Engineer: The target is a Dabb family protein from the Pseudomonas syringae group.

Target sequence: MILHLVFFKFHEPFQWCDNEVIEAEAATRRHPHHINEIAGWACGRNISVRKRAMDFVAMGLFESQEELSSFLIHPDHQDGVLKWQKIASWQVVDIDITSETTHWSGLLEGWADVVRSPLDALSVSR

Starting minibinder: HHGGSTPAEDARYQRELRAIMDEMLRAIALFADFLAESGDPSPAQIAQIARMFDDALAQLRRLIARRRQ

Backbone model:
Amino acid sequence: MILHLVFFKFHEPFQWCDNEVIEAEAATRRHPHHINEIAGWACGRNISVRKRAMDFVAMGLFESQEELSSFLIHPDHQDGVLKWQKIASWQVVDIDITSETTHWSGLLEGWADVVRSPLDALSVSR
Amino acid sequence: HHGGSTPAEDARYQRELRAIMDEMLRAIALFADFLAESGDPSPAQIAQIARMFDDALAQLRRLIARRRQ
């Protein structure tokens, strides 16, 4: 079982009041209505006004890597990607939650180190 | 998709699943706020967020196990 996390950061000058941003958010929030491989879904706007804060987070639960891969290539997901590409960059974290030995303290420290470092450090999930 | 689940059972499962994932999202929001404010969450702040996430993961595993009965 895989937890798929996507952290979005708007390009300047995009903001939550912009129609393109609202449309991209709406497309992401509707994915579980169109994509059967999604076993669970949650999204939220980050309310922080700090410059370093990410603006939006999406979280998906998938039965396996196969279901995640099917989601990634699904036409409805690709339509969402096309909307986000115009207005934001994002970083992905994929976590295998099947193992009870996975501890979030180690993952959160690793993620904090990447946020201080260049963004390409998170592309290790490839 | 196991035979015998009712629409009411399916709806309850989806509500419980959503509630657990919303708790995970709150833990992520707290972590993001610590990074935005200081840039360096303390070991105590990391441990607090990790406990919130690990508790939600344990609930998620139990929910999935019950669904598969």

Analyst: All structures and outcomes here are computed rather than measured, with each effect judged by comparing predicted interfaces.

Engineer: Which way does tyrosine in place of Phe31, in the binder's first helix, shift affinity?

Analyst: Neither way; predicted affinity is about unchanged, so the start remains the incumbent. Phe31 lies against the target's Leu108, Trp111 and Ala112. Tyrosine keeps the aromatic ring, but its placement is too uncertain to say whether those contacts survive.

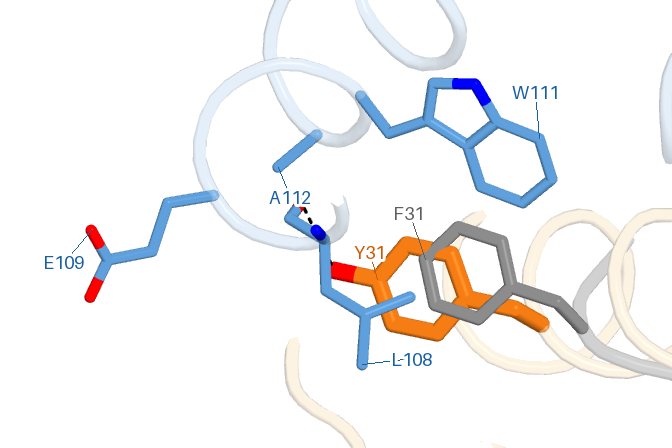
Tyrosine in place of Phe31 near target Leu108, Trp111 and Ala112, with the old side chain gray, the new one orange and target residues blue. In every panel, a dashed line is a polar contact in that particular model; the description keeps to bonds found in a majority of the models.

Engineer: Might asparagine in place of Ile46 and methionine in place of Ala50, both in the second helix, weaken binding?

Analyst: No; similar binding is expected, and neither is kept. Ile46 meets target Ser105, whereas asparagine only grazes target Leu108. Methionine retains alanine's target partners, Trp104 and Ser105, finding no new ones despite its length.

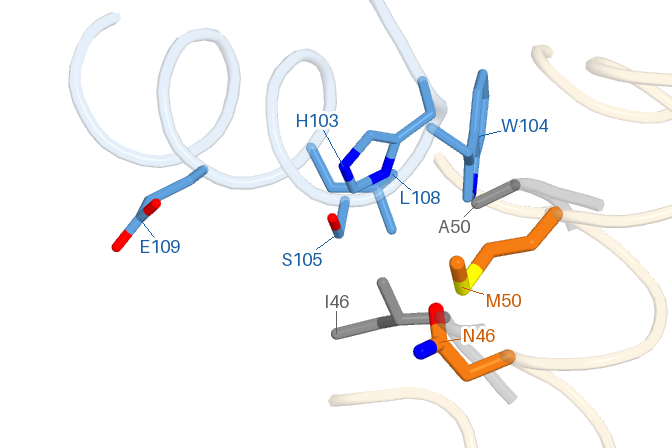
Asparagine in place of Ile46 and methionine in place of Ala50, near target Trp104, Ser105 and Leu108.

Engineer: Would valine in place of Met21 and glycine in place of Arg61, one in each helix, bind less well than the incumbent?

Analyst: Yes, less well by prediction, so both are dropped. Met21 spans target Gly40, Trp41 and Met59 through Leu61, while Arg61 hydrogen-bonds to the target backbone at Ile97 and Ser99. The new pose is uncertain, but either shorter residue could forfeit that reach.

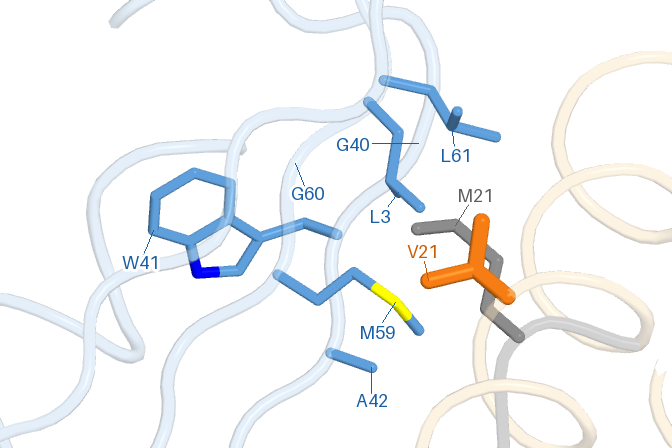
Valine in place of Met21, near target Gly40, Trp41, Met59 and Leu61.

Engineer: How does affinity move with valine in place of Leu35, in the first helix?

Analyst: It is predicted to stay level, and leucine stays. The contact moves from target Ala112 to Val115, apparently an even hydrophobic trade.

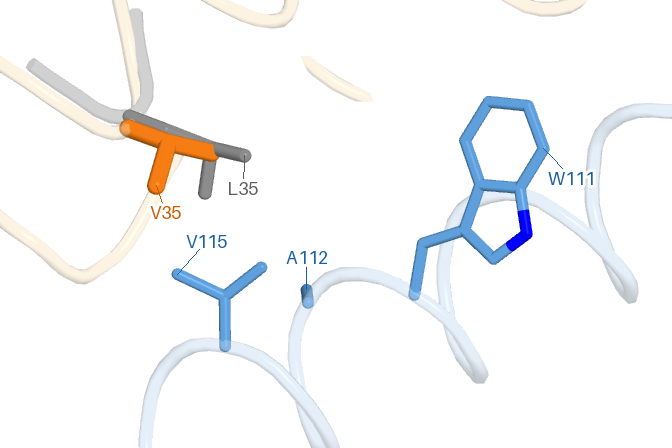
Valine in place of Leu35, near target Ala112 and Val115.

Engineer: Should we expect poorer binding with arginine in place of Ile64, in the second helix?

Analyst: No; this design is predicted to bind better and becomes the incumbent. Arginine preserves isoleucine's contact with target Met1 and adds a salt bridge to target Glu63. A long hydrocarbon stem with a positive tip probably suits both neighbours.

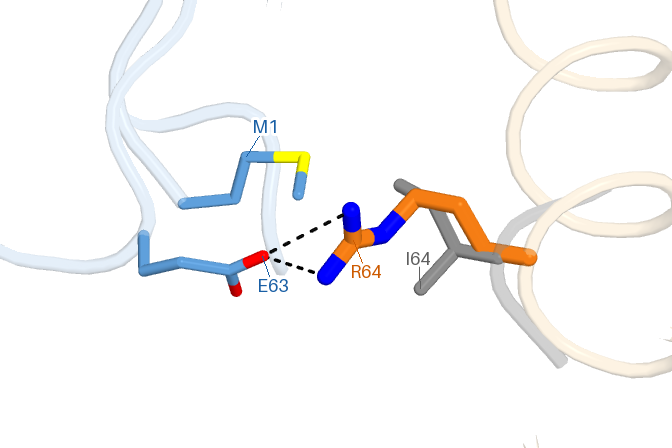
Arginine in place of Ile64, near target Met1 and Glu63.

Engineer: Would methionine in place of Arg18 and aspartate in place of Met24, both in the first helix, fall short of that?

Analyst: Yes, predicted binding is far weaker, and both are discarded. Arg18 only brushes target Trp41, but Met24 rests on target Leu3 and Met59. A charge on that greasy patch is a plausible cost, though no reliable pose emerges and neither substitution is isolated.

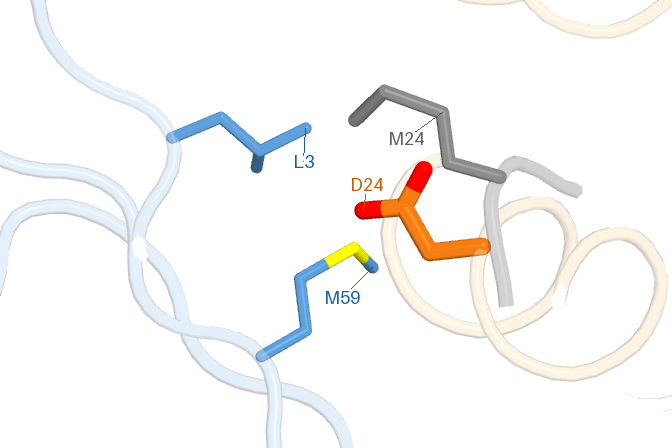
Aspartate in place of Met24, laid onto the earlier design's pose near target Leu3 and Met59.

Engineer: Where does affinity go with valine in place of Ile28, in the first helix, and histidine in place of Arg61?

Analyst: Upward, the predictions say, and both carry forward. Valine keeps target Leu5 and Phe7 but loses Trp111. Histidine keeps the hydrogen bond to target Ile97 and contact with Glu100, loses the bond to Ser99 and gains contact with Thr98. With other contacts also disappearing, the gain has no obvious structural explanation.

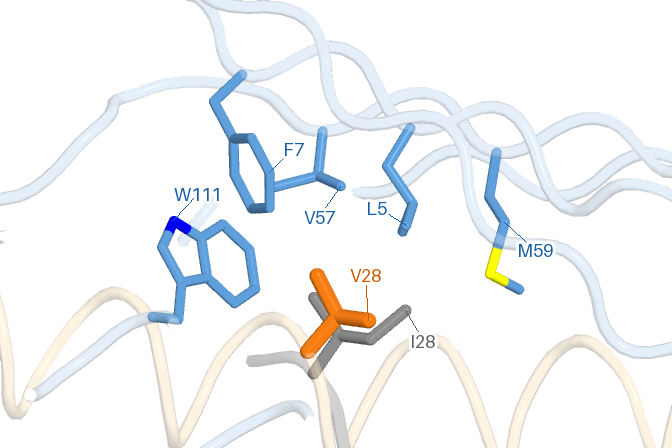
Valine in place of Ile28, near target Leu5, Phe7 and Trp111.

Engineer: Might serine in place of Asp54, in the second helix, bind more poorly?

Analyst: No; modelled binding is similar, and aspartate stays. Aspartate skims target Thr102 and Trp104, and serine skims only the latter, so little seems to depend on this charge.

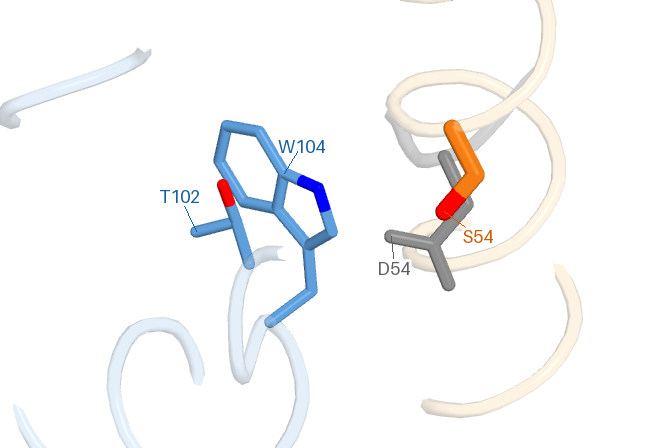
Serine in place of Asp54, near target Thr102 and Trp104.

Engineer: Would tyrosines in place of both Phe31 and the second helix's Phe53 bind less well?

Analyst: Yes, weaker binding is predicted, so both phenylalanines remain. The rings keep their partners, with Tyr31 adding target Trp104 and Tyr53 adding target Leu107, yet hydroxyls may be costly to bury in such nonpolar surroundings. Tyr31 alone is neutral in the starting design, which points toward Tyr53 or the combination.

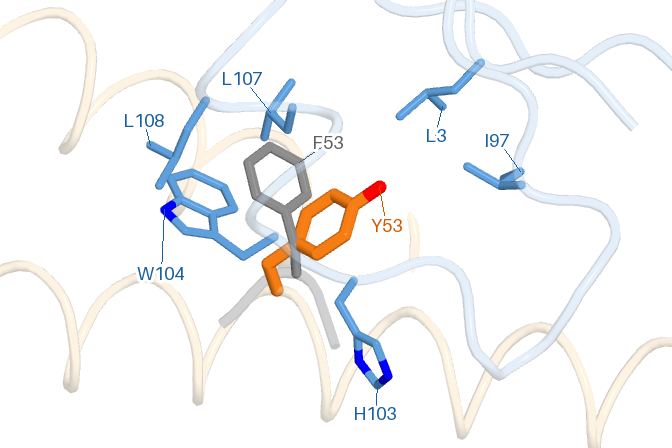
Tyrosine in place of Phe53, near target Trp104 and Leu107.

Engineer: Which way does affinity shift with arginine back in place of His61?

Analyst: Downward in the predictions, so histidine stays. Arginine regains the backbone hydrogen bond to target Ser99 but gives up contact with Thr98. This isolates a benefit of histidine, whose compact ring may fit this target loop better despite making fewer hydrogen bonds.

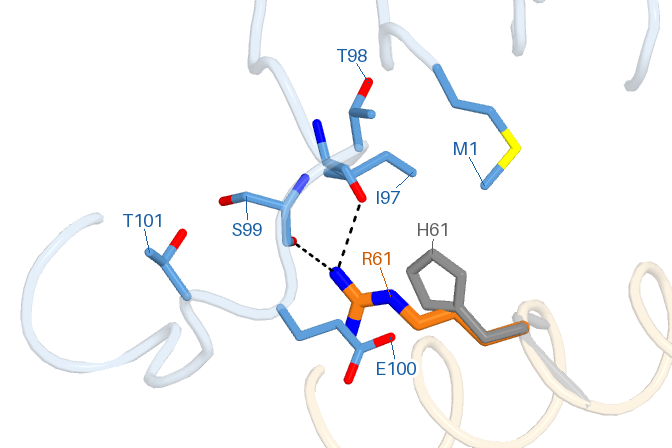
Arginine in place of His61, near target Ile97, Thr98, Ser99 and Glu100.

Engineer: Might glutamate in place of Met24 and leucine in place of His61 weaken binding?

Analyst: Yes, much poorer binding is expected, and neither is kept. Glutamate still touches target Met59, but brings a charge to a nonpolar partner. Leucine's side chain cannot hydrogen-bond to target Ile97 and finds no lasting contact. Either could contribute.

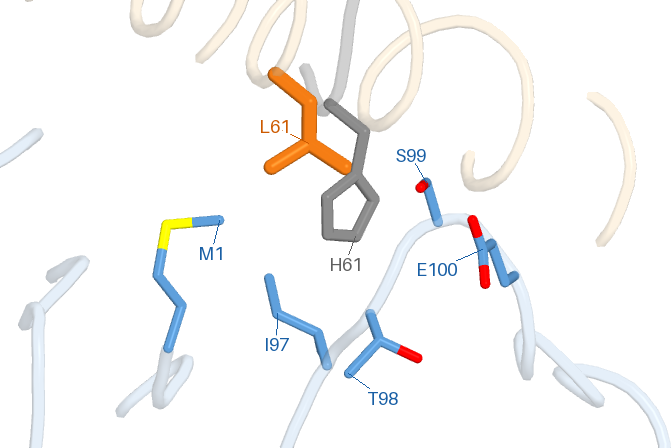
Leucine in place of His61, near target Ile97, Thr98 and Glu100.

Engineer: Would aspartate in place of Glu37, in the first helix, bind less well than the incumbent?

Analyst: No, about as well by prediction, so glutamate remains. Both lie against target Arg50, and aspartate adds a salt bridge to it. Competition from water may leave that pairing with little net value.

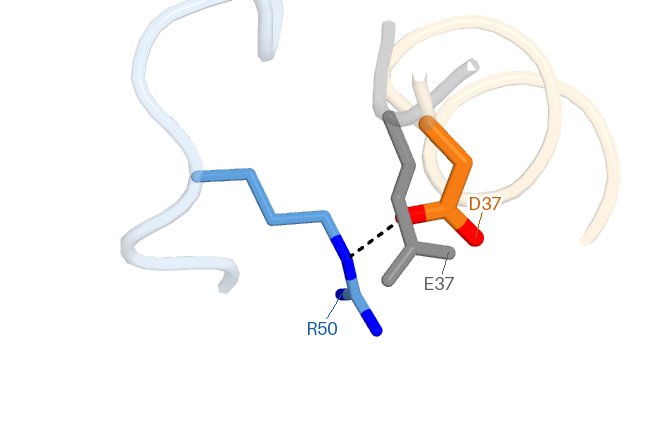
Aspartate in place of Glu37, near target Arg50.

Engineer: What does phenylalanine in place of Asp33, in the same helix, do to affinity?

Analyst: Predicted affinity drops sharply, so aspartate stays. Asp33 hydrogen-bonds to target Asn46 and forms a salt bridge with target Arg50. Phenylalanine can do neither and settles against nothing else, which probably explains the loss.

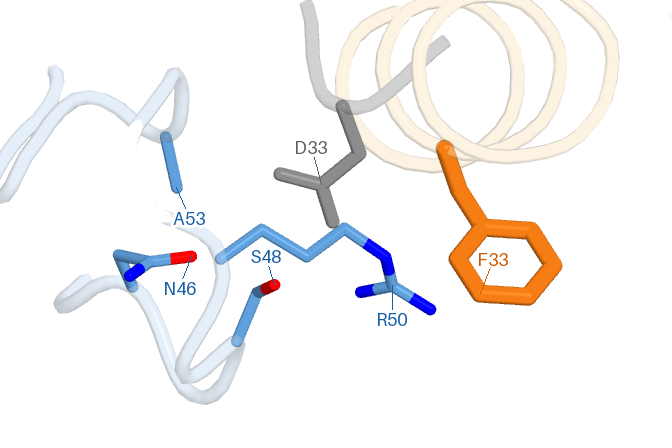
Phenylalanine in place of Asp33, near target Asn46 and Arg50.

Engineer: Might leucine in place of neighbouring Ala32 bind more poorly?

Analyst: No; better binding is expected, making this the incumbent. Alanine hardly reaches target Phe7, whereas leucine nestles against the target's Phe7, Met54 and Val115. It appears to fill hydrophobic space that a methyl group leaves open. Binder Phe31 and Leu35 also regain target Ala112.

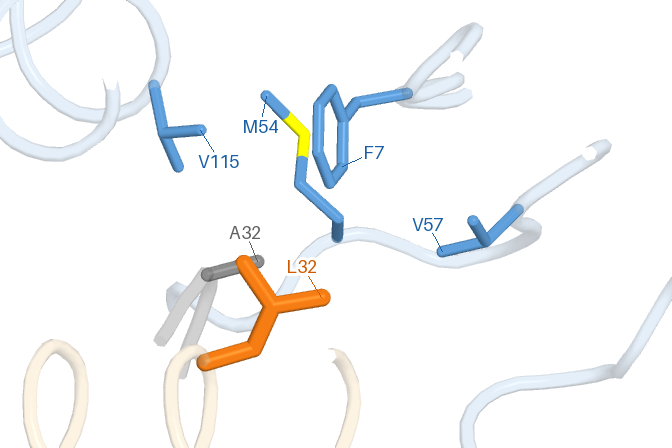
Leucine in place of Ala32, near target Phe7, Met54 and Val115.

Engineer: Would arginine in place of Ile46 and glutamate in place of Leu60, both in the second helix, bind less well?

Analyst: Yes, far less well by prediction, and both are dropped. Ile46 covers target Ser105 and Leu108, and Leu60 covers target Met1 and Leu61. Charges probably suit these largely nonpolar sites badly, but the new pose is unreliable and the blame cannot be divided.

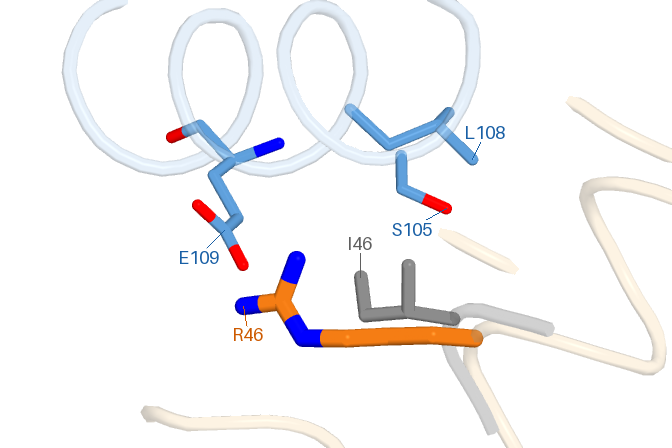
Arginine in place of Ile46, laid onto the earlier design's pose near target Ser105, Leu108 and Glu109.

Engineer: Which way do glutamine in place of Arg18 and leucine in place of Ala29, in the first helix, move affinity?

Analyst: Upward; predicted affinity rises, and both join the incumbent. Glutamine hydrogen-bonds to the backbone of target Trp41, a residue arginine only brushes. Leucine reaches target Asn46, where alanine has no stable partner. Binder Leu25 and Val28 gain contacts too, and either substitution may be responsible for the rise.

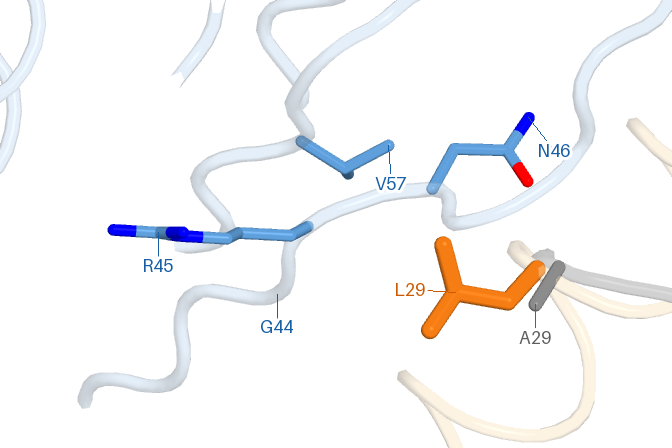
Leucine in place of Ala29, near target Gly44, Asn46 and Val57.

Engineer: Might valine in place of Leu25, in the first helix, and alanine in place of Asp54 weaken binding?

Analyst: No; similar binding is expected, and the incumbent stands. Valine keeps target Ala42 and trades Cys43, Gly44 and Val57 for Met59. Alanine loses the hydrogen bond Asp54 now makes to target Trp104. The contacts do not explain why these losses cost so little.

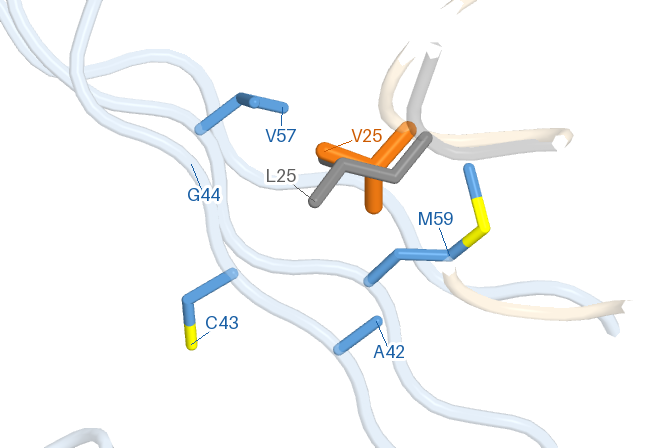
Valine in place of Leu25, near target Ala42, Cys43, Val57 and Met59.

Engineer: Would glutamine in place of Val28 and leucine in place of Asp33 bind less well?

Analyst: Yes, computed binding is much weaker, so neither is kept. Val28 sits among target Leu5, Phe7, Val57 and Trp111, probably a poor home for a polar amide. Asp33 now only grazes target Asn46 and Ser48, though losing it may still matter. Without a dependable pose, both explanations are tentative.

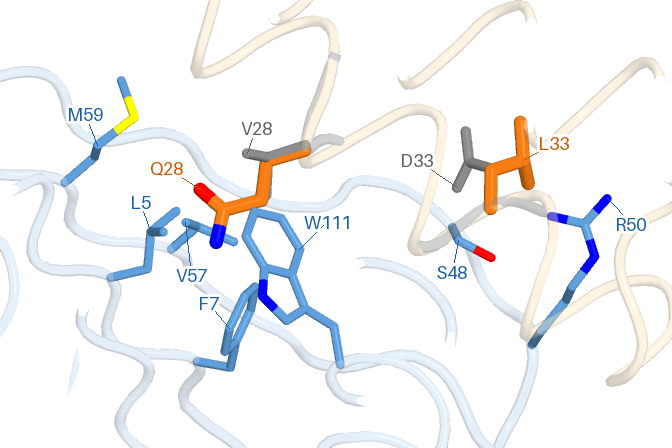
Glutamine in place of Val28 and leucine in place of Asp33, laid onto the earlier design's pose near target Leu5, Phe7, Ser48 and Arg50.

Engineer: How does affinity shift with methionine in place of Leu29?

Analyst: It is predicted to hold steady, and leucine stays. Methionine keeps target Asn46 and adds Gly44 and Val57, while binder Leu25 loses Gly44, so the packing may simply be redistributed.

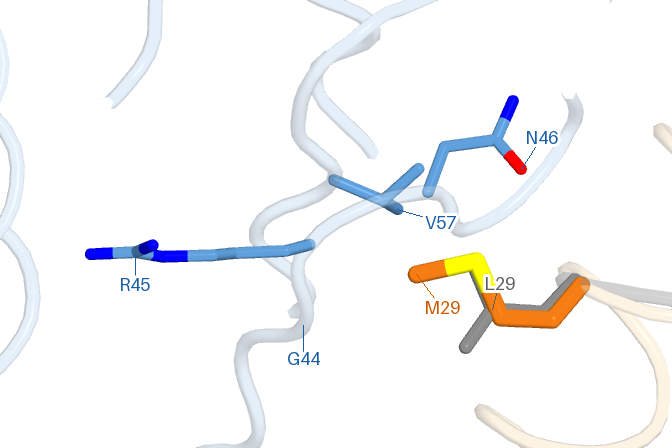
Methionine in place of Leu29, near target Gly44, Asn46 and Val57.

Engineer: Which design is best overall?

Analyst: The one carrying Gln18, Val28, Leu29, Leu32, His61 and Arg64, which is predicted to bind far better than the start, with a confidently modelled interface.

Its sequence: HHGGSTPAEDARYQRELQAIMDEMLRAVLLFLDFLAESGDPSPAQIAQIARMFDDALAQLHRLRARRRQ

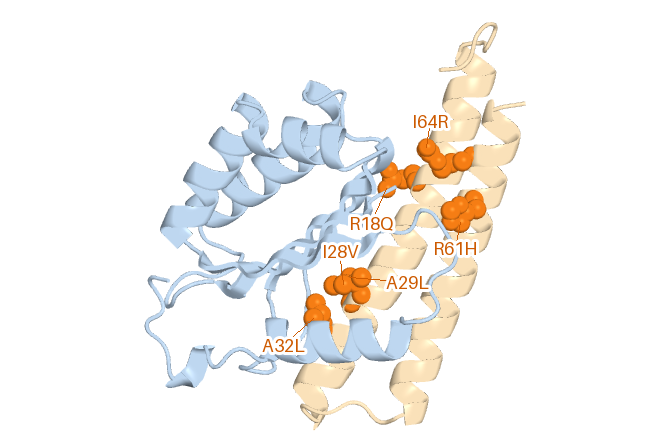
The final complex, with the target pale blue, the binder pale orange and side chains that differ from the start as orange spheres.

Engineer: What does this target want from a binder?

Analyst: The predictions favor a broad hydrophobic face. Binder Met21, Met24, Leu25, Val28 and Leu32 cover the target's strands, with leucine preferred to alanine at position 32. Binder Phe31, Leu35, Ile46, Ile49, Phe53 and Leu57 meet the target's helical stretch from Trp104 to Val115, and binder Leu60 covers target Met1 and Leu61.

Around that face they favor matched polar groups: histidine at 61 for target Ile97's backbone, arginine at 64 for target Glu63, and aspartate at 33 near target Asn46 and Arg50. Binder Gln18 and Leu29 are favored as a pair, while positions 35, 37 and 54 tolerate some change.

They disfavor a bulky nonpolar residue at 33 and, on the evidence of paired substitutions only, charges at 24, 46 or 60, an amide at 28, tyrosines at both 31 and 53, and shortening both 21 and 61.